Client: The target is a copper-binding protein from Betaproteobacteria, with this sequence: MKLIHRITTLATLSTMLFALPAMAADGKHVVGDHHKSKYGGVLQEVKEVQYELVAKSDSIAIFVEDHGKKVDSKGATAKVTLLTGKEKSEVMLLPAGENKLQAIGKFDVKSGTKVVSVVTLAGKSGVTARFVVP

The starting binder is a nanobody, numbered sequentially rather than by an antibody scheme: QVQLQESGGGLVQAGGSLRLSCTTSGFTSSIGVLSWFRQAPGEEREFVGAIWVDDGSTYYADSVKGRFTISRDNAKNTFYLQMNSLKTEDTAVYYCAAIANVKYMYTTDGEYDYWGQGTQVTVSS

Structure prediction before any mutation:
Amino acid sequence: MKLIHRITTLATLSTMLFALPAMAADGKHVVGDHHKSKYGGVLQEVKEVQYELVAKSDSIAIFVEDHGKKVDSKGATAKVTLLTGKEKSEVMLLPAGENKLQAIGKFDVKSGTKVVSVVTLAGKSGVTARFVVP
Amino acid sequence: QVQLQESGGGLVQAGGSLRLSCTTSGFTSSIGVLSWFRQAPGEEREFVGAIWVDDGSTYYADSVKGRFTISRDNAKNTFYLQMNSLKTEDTAVYYCAAIANVKYMYTTDGEYDYWGQGTQVTVSS
């Protein structure tokens, strides 16, 4: 059966690759809702653009993709507000090559930190994306 | 104003070591971050590493982590880039650059207010 052959081939190529979709297919309805993170961070999609936050104690970064393609960060900025407990801080992210916006420093980042970003791509209006650090 | 001057460049064999110096003068108390960049022929300027003046903490590009070390001699207003285990890919003009009074560092060269003239490092195989 051609359908069984295709399914068997996909499972053979990437049984580990489909583990997450299979987990998502166990009633999560992830088709069209979320994409998997690619940079080890927290993914949010706004108007079909993917924003992935990678927040560490020494670095805050946002990676931008559109339909799975890297969006050039030249000319873009992101204003990021971090809220850890009662401590609020703001940081501007600037282009750091390819689709990455970044600032390097000392950040109070831990599980539960709330992050509000306004990402302004070159020639475009700012887009708000909100994250919670896992 | 802040003036920066690199020195210590030269020819070195692969696997060797070299120490660059960045001597600062002028209103050096305004320097918040001192960074090293490099530029190979025909390429854009590439971030190498940085040091925060206030506490001496450092940050390095992945390509040089574990091989390069930035330090400061406060008494002489001099910053160093110690380069170990050099590779031919490290061949470039090395620049020191500074940002005045900032809390955060960036890996793009457009954010740096002060630049040295550069020093050539050539790594032969």
């Amino acid at each position: 059966m051609k359908l069984i052959h295709r399914i068997t081939t996909l499972a053979t190529l990437s049984t580990m690759l489909f583990a997450l979709p299979a987990m998502a297919a166990d009633g999560k309805h992830v088709v069209g809702d979320h994409h998997k993170s690619k940079y080890g961070g927290v993914l949010q999609e706004v108007k079909e653009v993917q924003y992935e936050l990678v927040a560490k104690s020494d670095s805050i970064a946002i990676f931008v993709e559109d339909h799975g393609k890297k969006v050039d960060s030249k000319g873009a900025t992101a204003k990021v507000t971090l809220l850890t407990g009662k401590e609020k801080s703001e940081v501007m992210l600037l282009p750091a090559g390819e689709n990455k916006l970044q600032a390097i420093g000392k950040f109070d980042v831990k599980s539960g930190t709330k992050v509000v970003s306004v990402v302004t791509l070159a020639g475009k209006s700012g887009v708000t994306a909100r994250f919670v650090v896992p | 104003q802040v003036q920066l001057q690199e020195s210590g460049g030269g020819l070195v064999q692969a696997g060797g070591s070299l120490r660059l110096s960045c001597t600062t003068s002028g209103f050096t108390s305004s320097i918040g971050v001192l960074s090293w960049f490099r530029q190979a022929p025909g390429e854009e300027r590439e971030f190498v590493g940085a040091i925060w003046v206030d506490d001496g903490s450092t940050y390095y590009a992945d390509s040089v982590k574990g091989r390069f070390t930035i330090s400061r001699d406060n008494a002489k207003n001099t910053f160093y880039l110690q380069m170990n285990s050099l590779k031919t890919e490290d061949t470039a003009v090395y620049y020191c650059a500074a940002i005045a009074n900032v809390k955060y560092m960036y890996t793009t060269d457009g954010e740096y207010d002060y630049w040295g003239q550069g020093t050539q490092v050539t790594v032969s195989s």

Where does it sit?

Consultant: On target strands carrying Val91, Leu94 and Ile104, and the adjoining loop with Lys106 and Phe107, which it reaches through CDR2 and CDR3. All structures and binding changes here are computed predictions, not laboratory measurements. Each mutant is built on and compared with the best design so far, the reference. Residues are the binder's unless I assign them to the target.

Client: Take glutamate in place of Asp55 in CDR2, with methionine in place of Tyr104 and phenylalanine in place of Thr108 in CDR3. Asp55 salt-bridges target Lys106, Tyr104 lies against target Val91 and Phe107, and Thr108 grazes target Pro95 and Ala96. Which way does binding move?

Consultant: Downward: predicted binding deteriorates sharply. No reliable pose emerges, so contacts cannot show which edit is responsible.

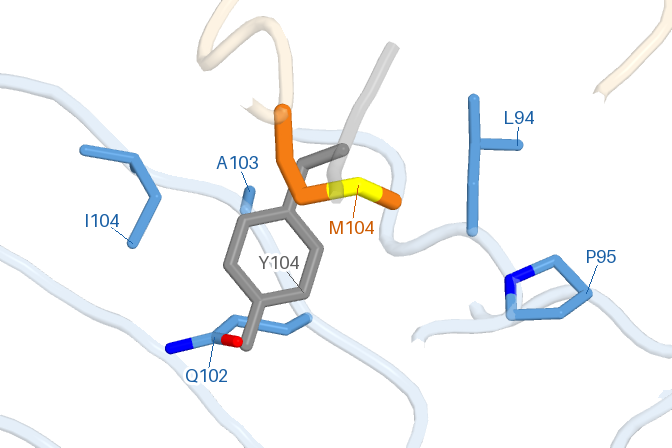
Methionine (orange) in place of Tyr104 (gray, overlaid), with target Leu94, Gln102 and Ile104 (blue). Throughout, dashed lines are the polar contacts of just the one model drawn; the text follows the consensus of the predictions, so the two can differ.

Client: From the same starting contacts, try tyrosine in place of Asp55, glutamate in place of Tyr104, and proline in place of Tyr59, a CDR2 residue resting on target Ile104. Up, down or flat?

Consultant: Far down in the prediction, with no dependable placement. Losing the salt bridge, putting charge against a hydrophobic patch and constraining the backbone could each contribute.

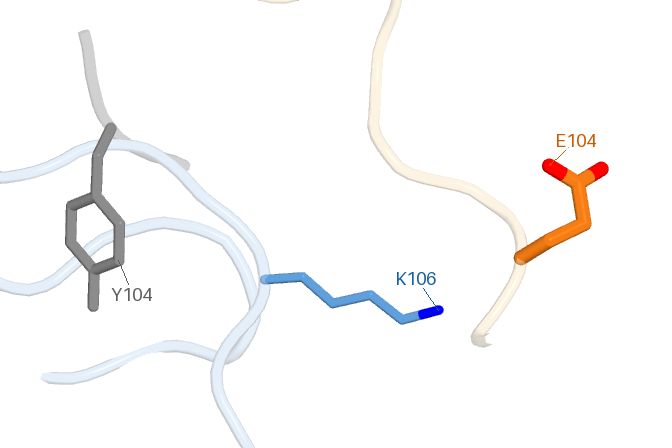
Glutamate in place of Tyr104, overlaid, with target Lys106.

Client: Does valine in place of Tyr104, with glutamine in place of the lightly touching Thr108, impair binding?

Consultant: Yes, modelled binding is severely impaired and the pose is uncertain. Valine may be too short to span target Val91 and Phe107, though its effect is not isolated.

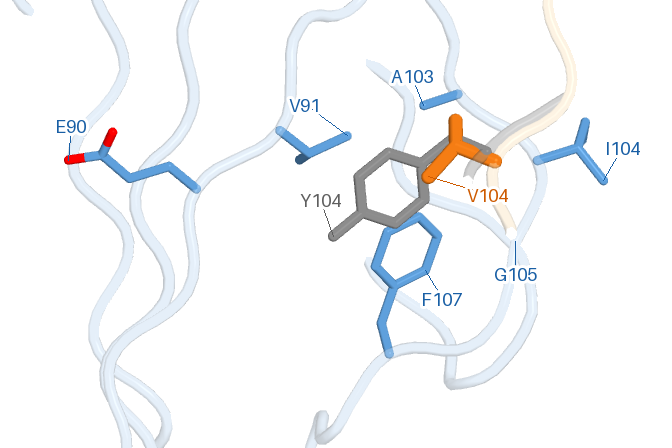
Valine in place of Tyr104, with target Val91, Ala103 and Phe107.

Client: In CDR3, take phenylalanine in place of Met105, valine in place of Thr107 and glutamine in place of Thr108. Met105 meets target Ile104 through packing and a backbone hydrogen bond; both threonines skim the target around its Ala96. True or false: this binds less well?

Consultant: False; it is predicted to bind far better and becomes the reference. Phe105 keeps methionine's contacts, Val107 settles on target Ala96, and Gln108 lies on target Leu94 while hydrogen-bonding to the backbone of target Pro95. Valine's nonpolar surface and glutamine's reach plausibly firm up glancing contacts, but no edit can take sole credit.

The pose also shifts. Trp52 moves from target Ile104 to Lys106, Asp54 salt-bridges that lysine, and Phe47 meets target Ile104. Glu111 leaves target Leu94.

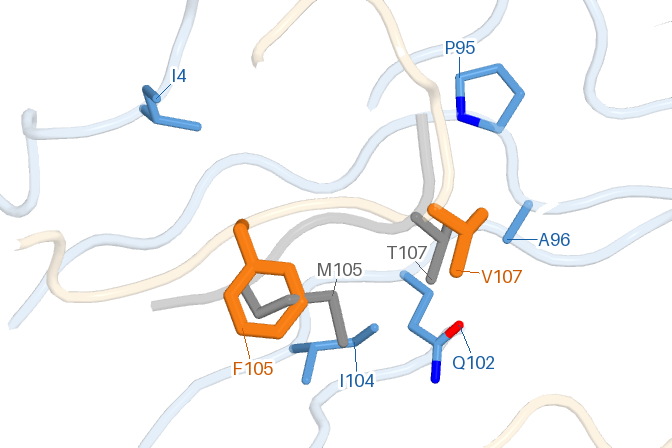
Phenylalanine in place of Met105 and valine in place of Thr107, overlaid, with target Ala96 and Ile104.

Client: Now glutamine in place of both Asn101 and Tyr106, in CDR3. Asn101 has no lasting contact; Tyr106 hydrogen-bonds to the backbone of target Met92 and covers target Met92, Leu93, Leu94 and Ala103. Is affinity gained or lost?

Consultant: Much predicted affinity is lost, along with any trustworthy pose. Glutamine can hydrogen-bond, but probably cannot replace the ring's broad packing.

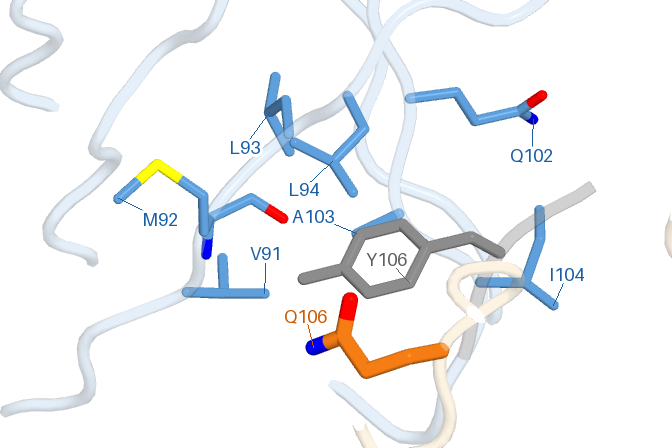
Glutamine in place of Tyr106, with target Met92, Leu93 and Leu94.

Client: Consider tyrosine in place of Val102, phenylalanine in place of Tyr104 and tryptophan in place of Val107. Val102 in CDR3 has no steady partner, Val107 touches target Ala96, and Tyr104 now also contacts target Ala103 and Arg6, hydrogen-bonding to the latter's backbone. Will this engage more strongly?

Consultant: No, far less strongly by prediction, and its placement is unresolved. Phenylalanine removes only a hydroxyl, so crowding from the other enlarged side chains is also a candidate.

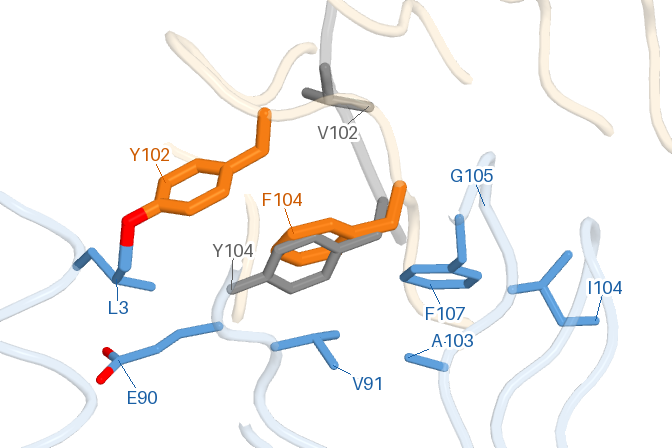
Phenylalanine in place of Tyr104 and tyrosine in place of Val102, with target Val91 and Phe107.

Client: Next are tyrosine in place of Trp52, leucine in place of Tyr106 and tryptophan in place of Glu111. Trp52 in CDR2 leans on target Gly105 and Lys106, Tyr106 covers the strands, and Glu111 in CDR3 hydrogen-bonds to the backbone of target Leu3 and Ile4. Which direction?

Consultant: Steeply downward for computed binding, with no convincing pose. Smaller side chains at 52 and 106 may give up packing surface.

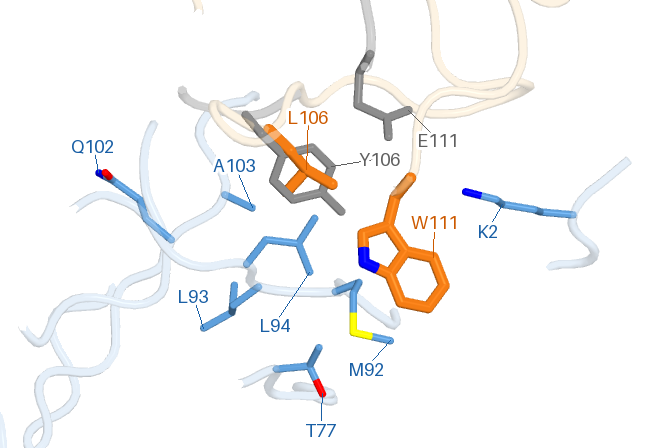
Leucine in place of Tyr106 and tryptophan in place of Glu111, with target Lys2, Met92 and Leu94.

Client: Try asparagine in place of Ser57, phenylalanine in place of Tyr59 and valine in place of Ala100. Ser57 in CDR2 brushes target Lys106, and Ala100 in CDR3 lacks regular contact. Tyr59 rests on target Asp58, Ser59 and Ile104 and hydrogen-bonds to target Gln102. Up, down or flat?

Consultant: Down, by a large predicted margin. Asn57 and Val100 make no stable contact, and Phe59 keeps the packing without the hydrogen bond, suggesting the hydroxyl matters. Tyr104 also loses target Ala103 and Gln108 its bond to target Pro95, although Glu111 gains target Leu94.

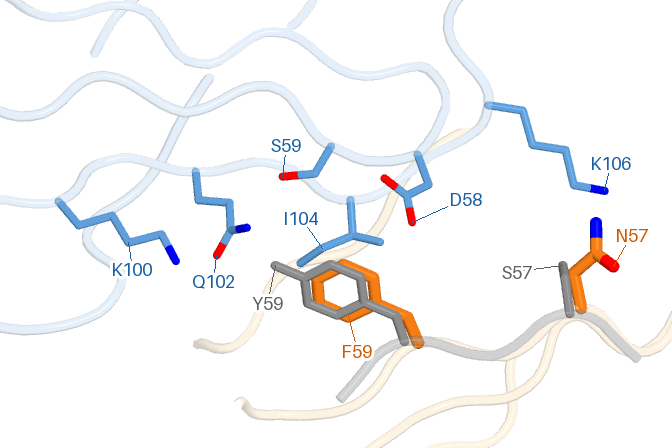
Phenylalanine in place of Tyr59 and asparagine in place of Ser57, with target Gln102, Ile104 and Lys106.

Client: Take leucine in place of the unengaged Val102, and isoleucine in place of Gln108, which holds target Leu94 and Pro95. Is binding impaired?

Consultant: Yes, heavily, the prediction says, leaving no credible pose. Isoleucine's side chain cannot hydrogen-bond to the target backbone, which may be part of the cause.

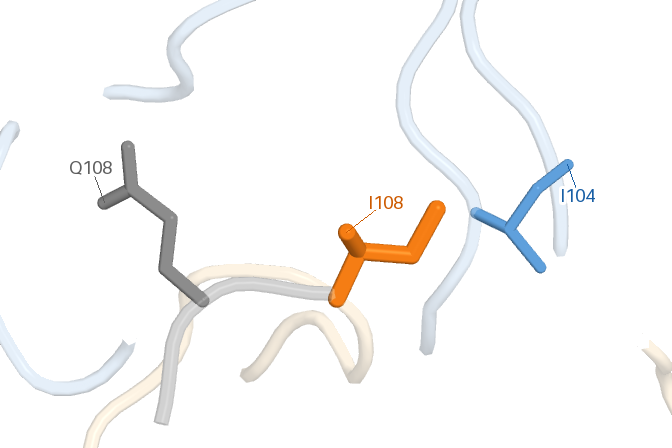
Isoleucine in place of Gln108, overlaid, with target Ile104.

Client: Now glycine in place of Ser57, isoleucine in place of Phe105 and lysine in place of Gly110. Ser57 grazes target Lys106, Phe105 sits on target Ile104, and Gly110 in CDR3 skims target Lys2. True or false: binding falls below the reference?

Consultant: True, it is expected to bind much less well. Ile105 keeps the backbone bond and packing, while Gly57 and Lys110 find no steady partner. The pose shifts, separating Phe47 from target Ile104, Asp54 from target Lys106 and Tyr59 from target Asp58. New packing by Trp52, Gln108 and Glu111 apparently fails to compensate.

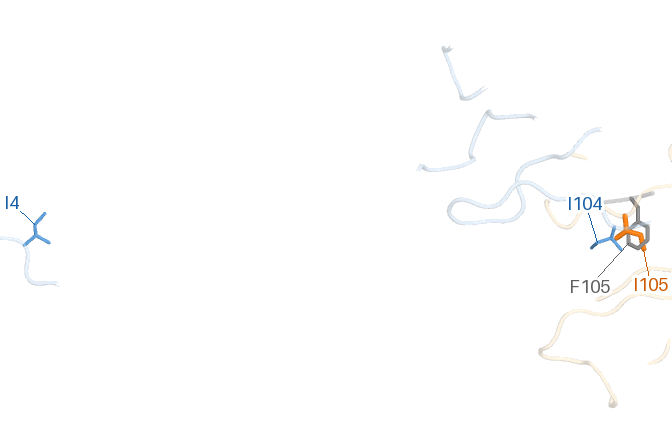
Isoleucine in place of Phe105, with target Ile4 and Ile104.

Client: What of aspartate in place of Trp52, valine in place of Tyr104 and leucine in place of Phe105? Their rings cover the target from its Ala103 to Phe107. Gain or loss?

Consultant: A large loss of modelled affinity, with no settled pose. Removing these rings together probably strips too much packing.

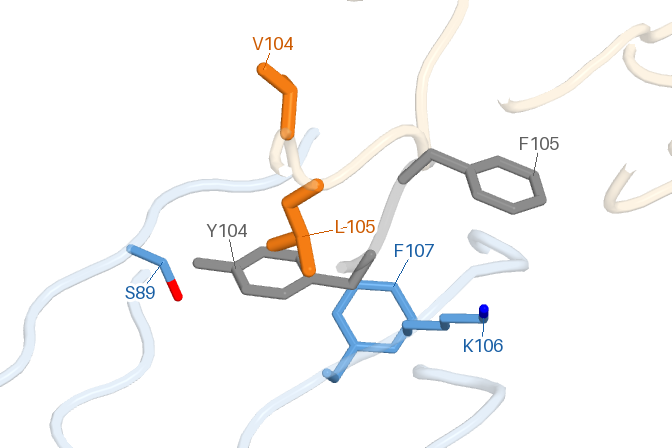
Valine in place of Tyr104 and leucine in place of Phe105, overlaid, with target Lys106 and Phe107.

Client: Consider leucine in place of both Val102 and Tyr104, and threonine in place of Tyr106. Of these, only the tyrosines grip the target's strands. Will it engage more strongly?

Consultant: No, predicted engagement is far weaker and the placement doubtful. Smaller side chains may not cover the strands as flat rings do.

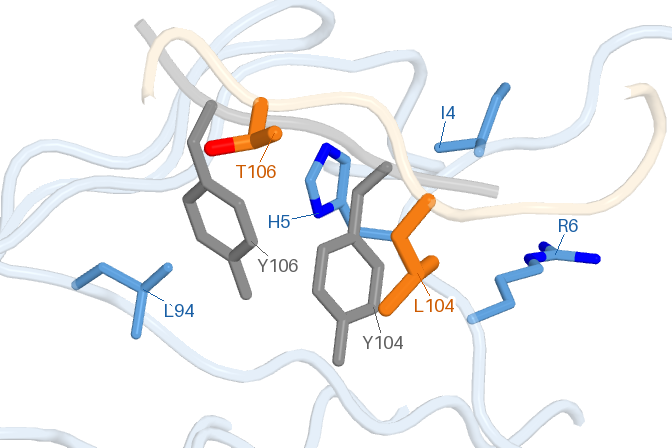
Leucine in place of Tyr104 and threonine in place of Tyr106, overlaid, with target Arg6 and Leu94.

Client: And phenylalanine in place of Tyr59, with aspartate in place of Tyr104? These tyrosines hydrogen-bond to target Gln102 and Arg6, respectively, besides packing. Which way does binding go?

Consultant: Downward: computed binding deteriorates greatly, without a reliable pose. Aspartate likely suits target Val91 and Phe107 poorly, and the missing hydroxyl at 59 may add to the cost.

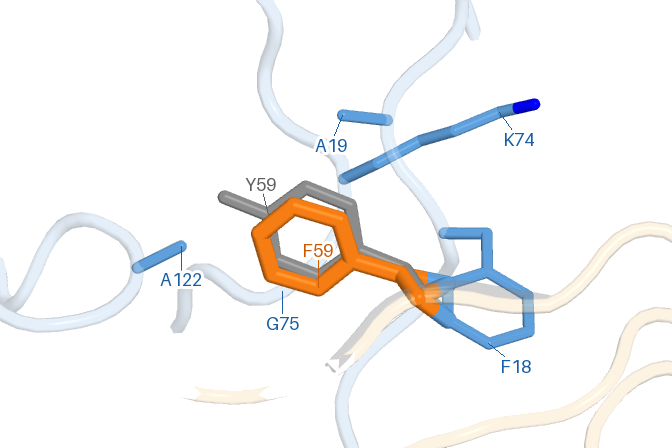
Phenylalanine in place of Tyr59, overlaid, with target Phe18 and Lys74.

Client: In CDR3, try glycine in place of Ile99, which has no persistent contact, and tyrosine in place of Gly110, which brushes target Lys2. Up, down or flat?

Consultant: Far down, as modelled. Gly99 stays unengaged and Tyr110 only grazes target Pro95. Asp54 loses its salt bridge and Tyr106 its packing on target Met92 and Leu93, though Ser57 bonds to target Lys106 and Gln108 packs against target Pro95. Moving a glycine may reshape the loop.

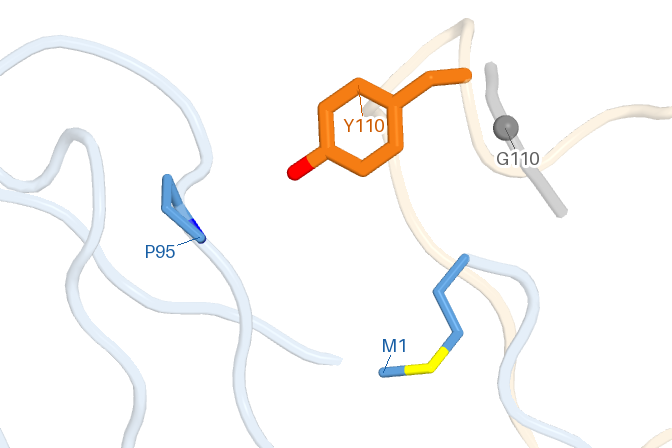
Tyrosine in place of Gly110, with target Met1 and Pro95.

Client: Take leucine in place of Ile99, glycine in place of Tyr104 and aspartate in place of Gln108. The latter positions meet the target around its Val91 and Leu94. Does that impair binding?

Consultant: Yes, predicted binding suffers badly, and no clear pose remains. Glycine removes the ring, and aspartate cannot donate glutamine's side-chain hydrogen bond; either might matter.

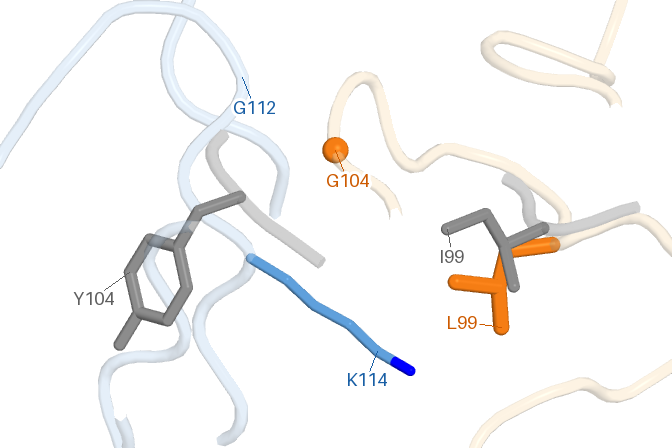
Glycine in place of Tyr104 and leucine in place of Ile99, overlaid, with target Gly112 and Lys114.

Client: Next, threonine in place of Trp52 and alanine in place of Lys103. Trp52 presses on target Gly105 and Lys106, which Lys103 in CDR3 merely brushes. True or false: it binds less well?

Consultant: True, far less well in the prediction, with placement uncertain. Lost tryptophan packing is a plausible cause, though Lys103 could help shape CDR3.

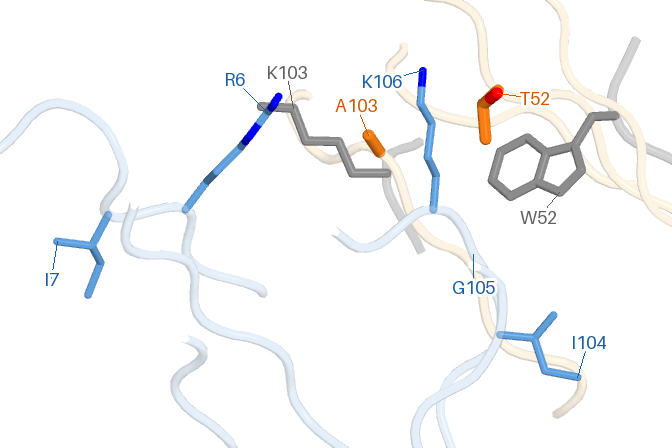
Alanine in place of Lys103 and threonine in place of Trp52, with target Gly105 and Lys106.

Client: What about glutamine in place of Trp52, on that same target loop, and tryptophan in place of Tyr104, on the hydrophobic patch? Does it gain or lose affinity?

Consultant: It loses predicted affinity. Trp104 still covers target Val91, Ala103 and Phe107, suggesting a large ring fits, but lacks the contacts with target Arg6. Gln52 touches target Lys106, which gains a backbone bond with Lys103. The shifted pose takes Phe47 off target Ile104 and Tyr59 off target Asp58 and Ser59, possibly outweighing the gains.

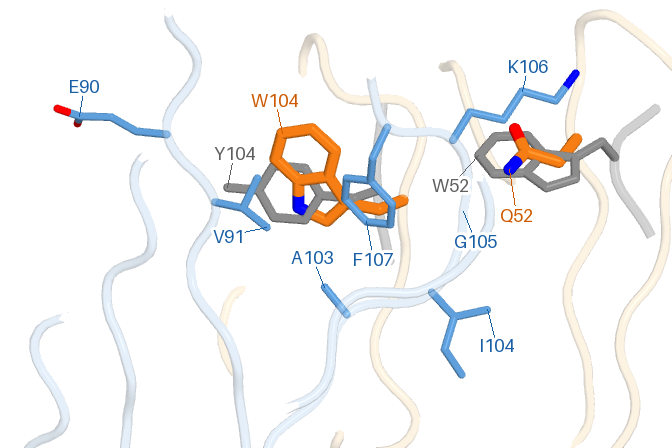
Tryptophan in place of Tyr104 and glutamine in place of Trp52, with target Val91, Lys106 and Phe107.

Client: Take leucine in place of Ile99 and tryptophan in place of Tyr112. Neither CDR3 residue consistently touches the target. Will this mutant engage more strongly?

Consultant: Yes, it is predicted to bind more strongly, and it becomes the reference. Neither new residue makes steady contact, but Glu111 regains target Leu94. An indirect effect on loop shape is possible; the contacts do not settle it.

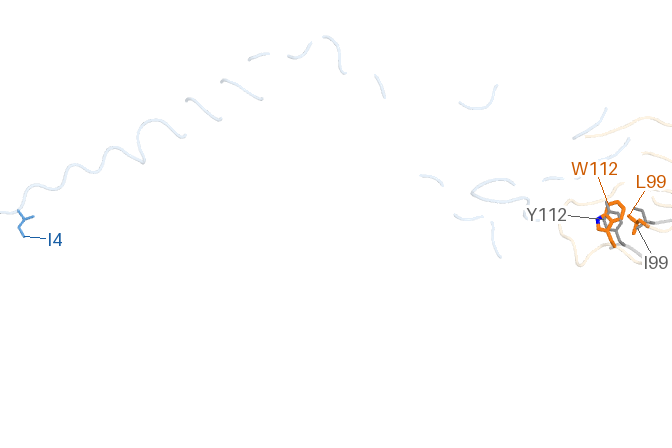
Leucine in place of Ile99 and tryptophan in place of Tyr112, with target Ile4.

Client: Which design is best overall?

Consultant: That one, carrying Leu99, Phe105, Val107, Gln108 and Trp112. Its interface is confidently modelled, and its predicted binding is far better than the start's: QVQLQESGGGLVQAGGSLRLSCTTSGFTSSIGVLSWFRQAPGEEREFVGAIWVDDGSTYYADSVKGRFTISRDNAKNTFYLQMNSLKTEDTAVYYCAALANVKYFYVQDGEWDYWGQGTQVTVSS

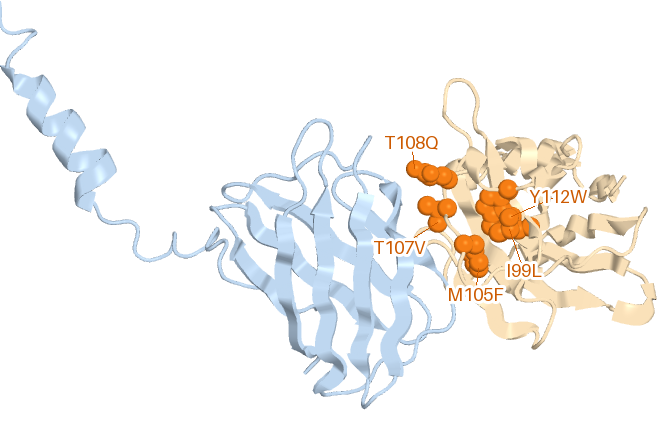
The final complex, with the target pale blue, the binder pale orange and the changed side chains as orange spheres.

Client: So what does this target want from a binder?

Consultant: The predictions favor an aromatic CDR3 stretch across its hydrophobic strands: Tyr104 on target Val91, Ala103 and Phe107, Phe105 backbone-paired with target Ile104, and Tyr106 along target Met92 to Leu94. Beside these, they favor compact, nonpolar Val107 on target Ala96, a long hydrogen-bond donor like Gln108 at target Pro95, and Glu111 against target Leu94. In CDR2, they favor Trp52 and acidic Asp54 and Asp55 around target Lys106, with Tyr59 hydrogen-bonding to target Gln102.

They disfavor mutants that shrink the rings at 52, 104 or 106, put charge at 104, or remove the hydroxyl at 59. Residues outside the contact surface also deserve care. Because every mutant combines edits, these preferences for single positions remain inferences.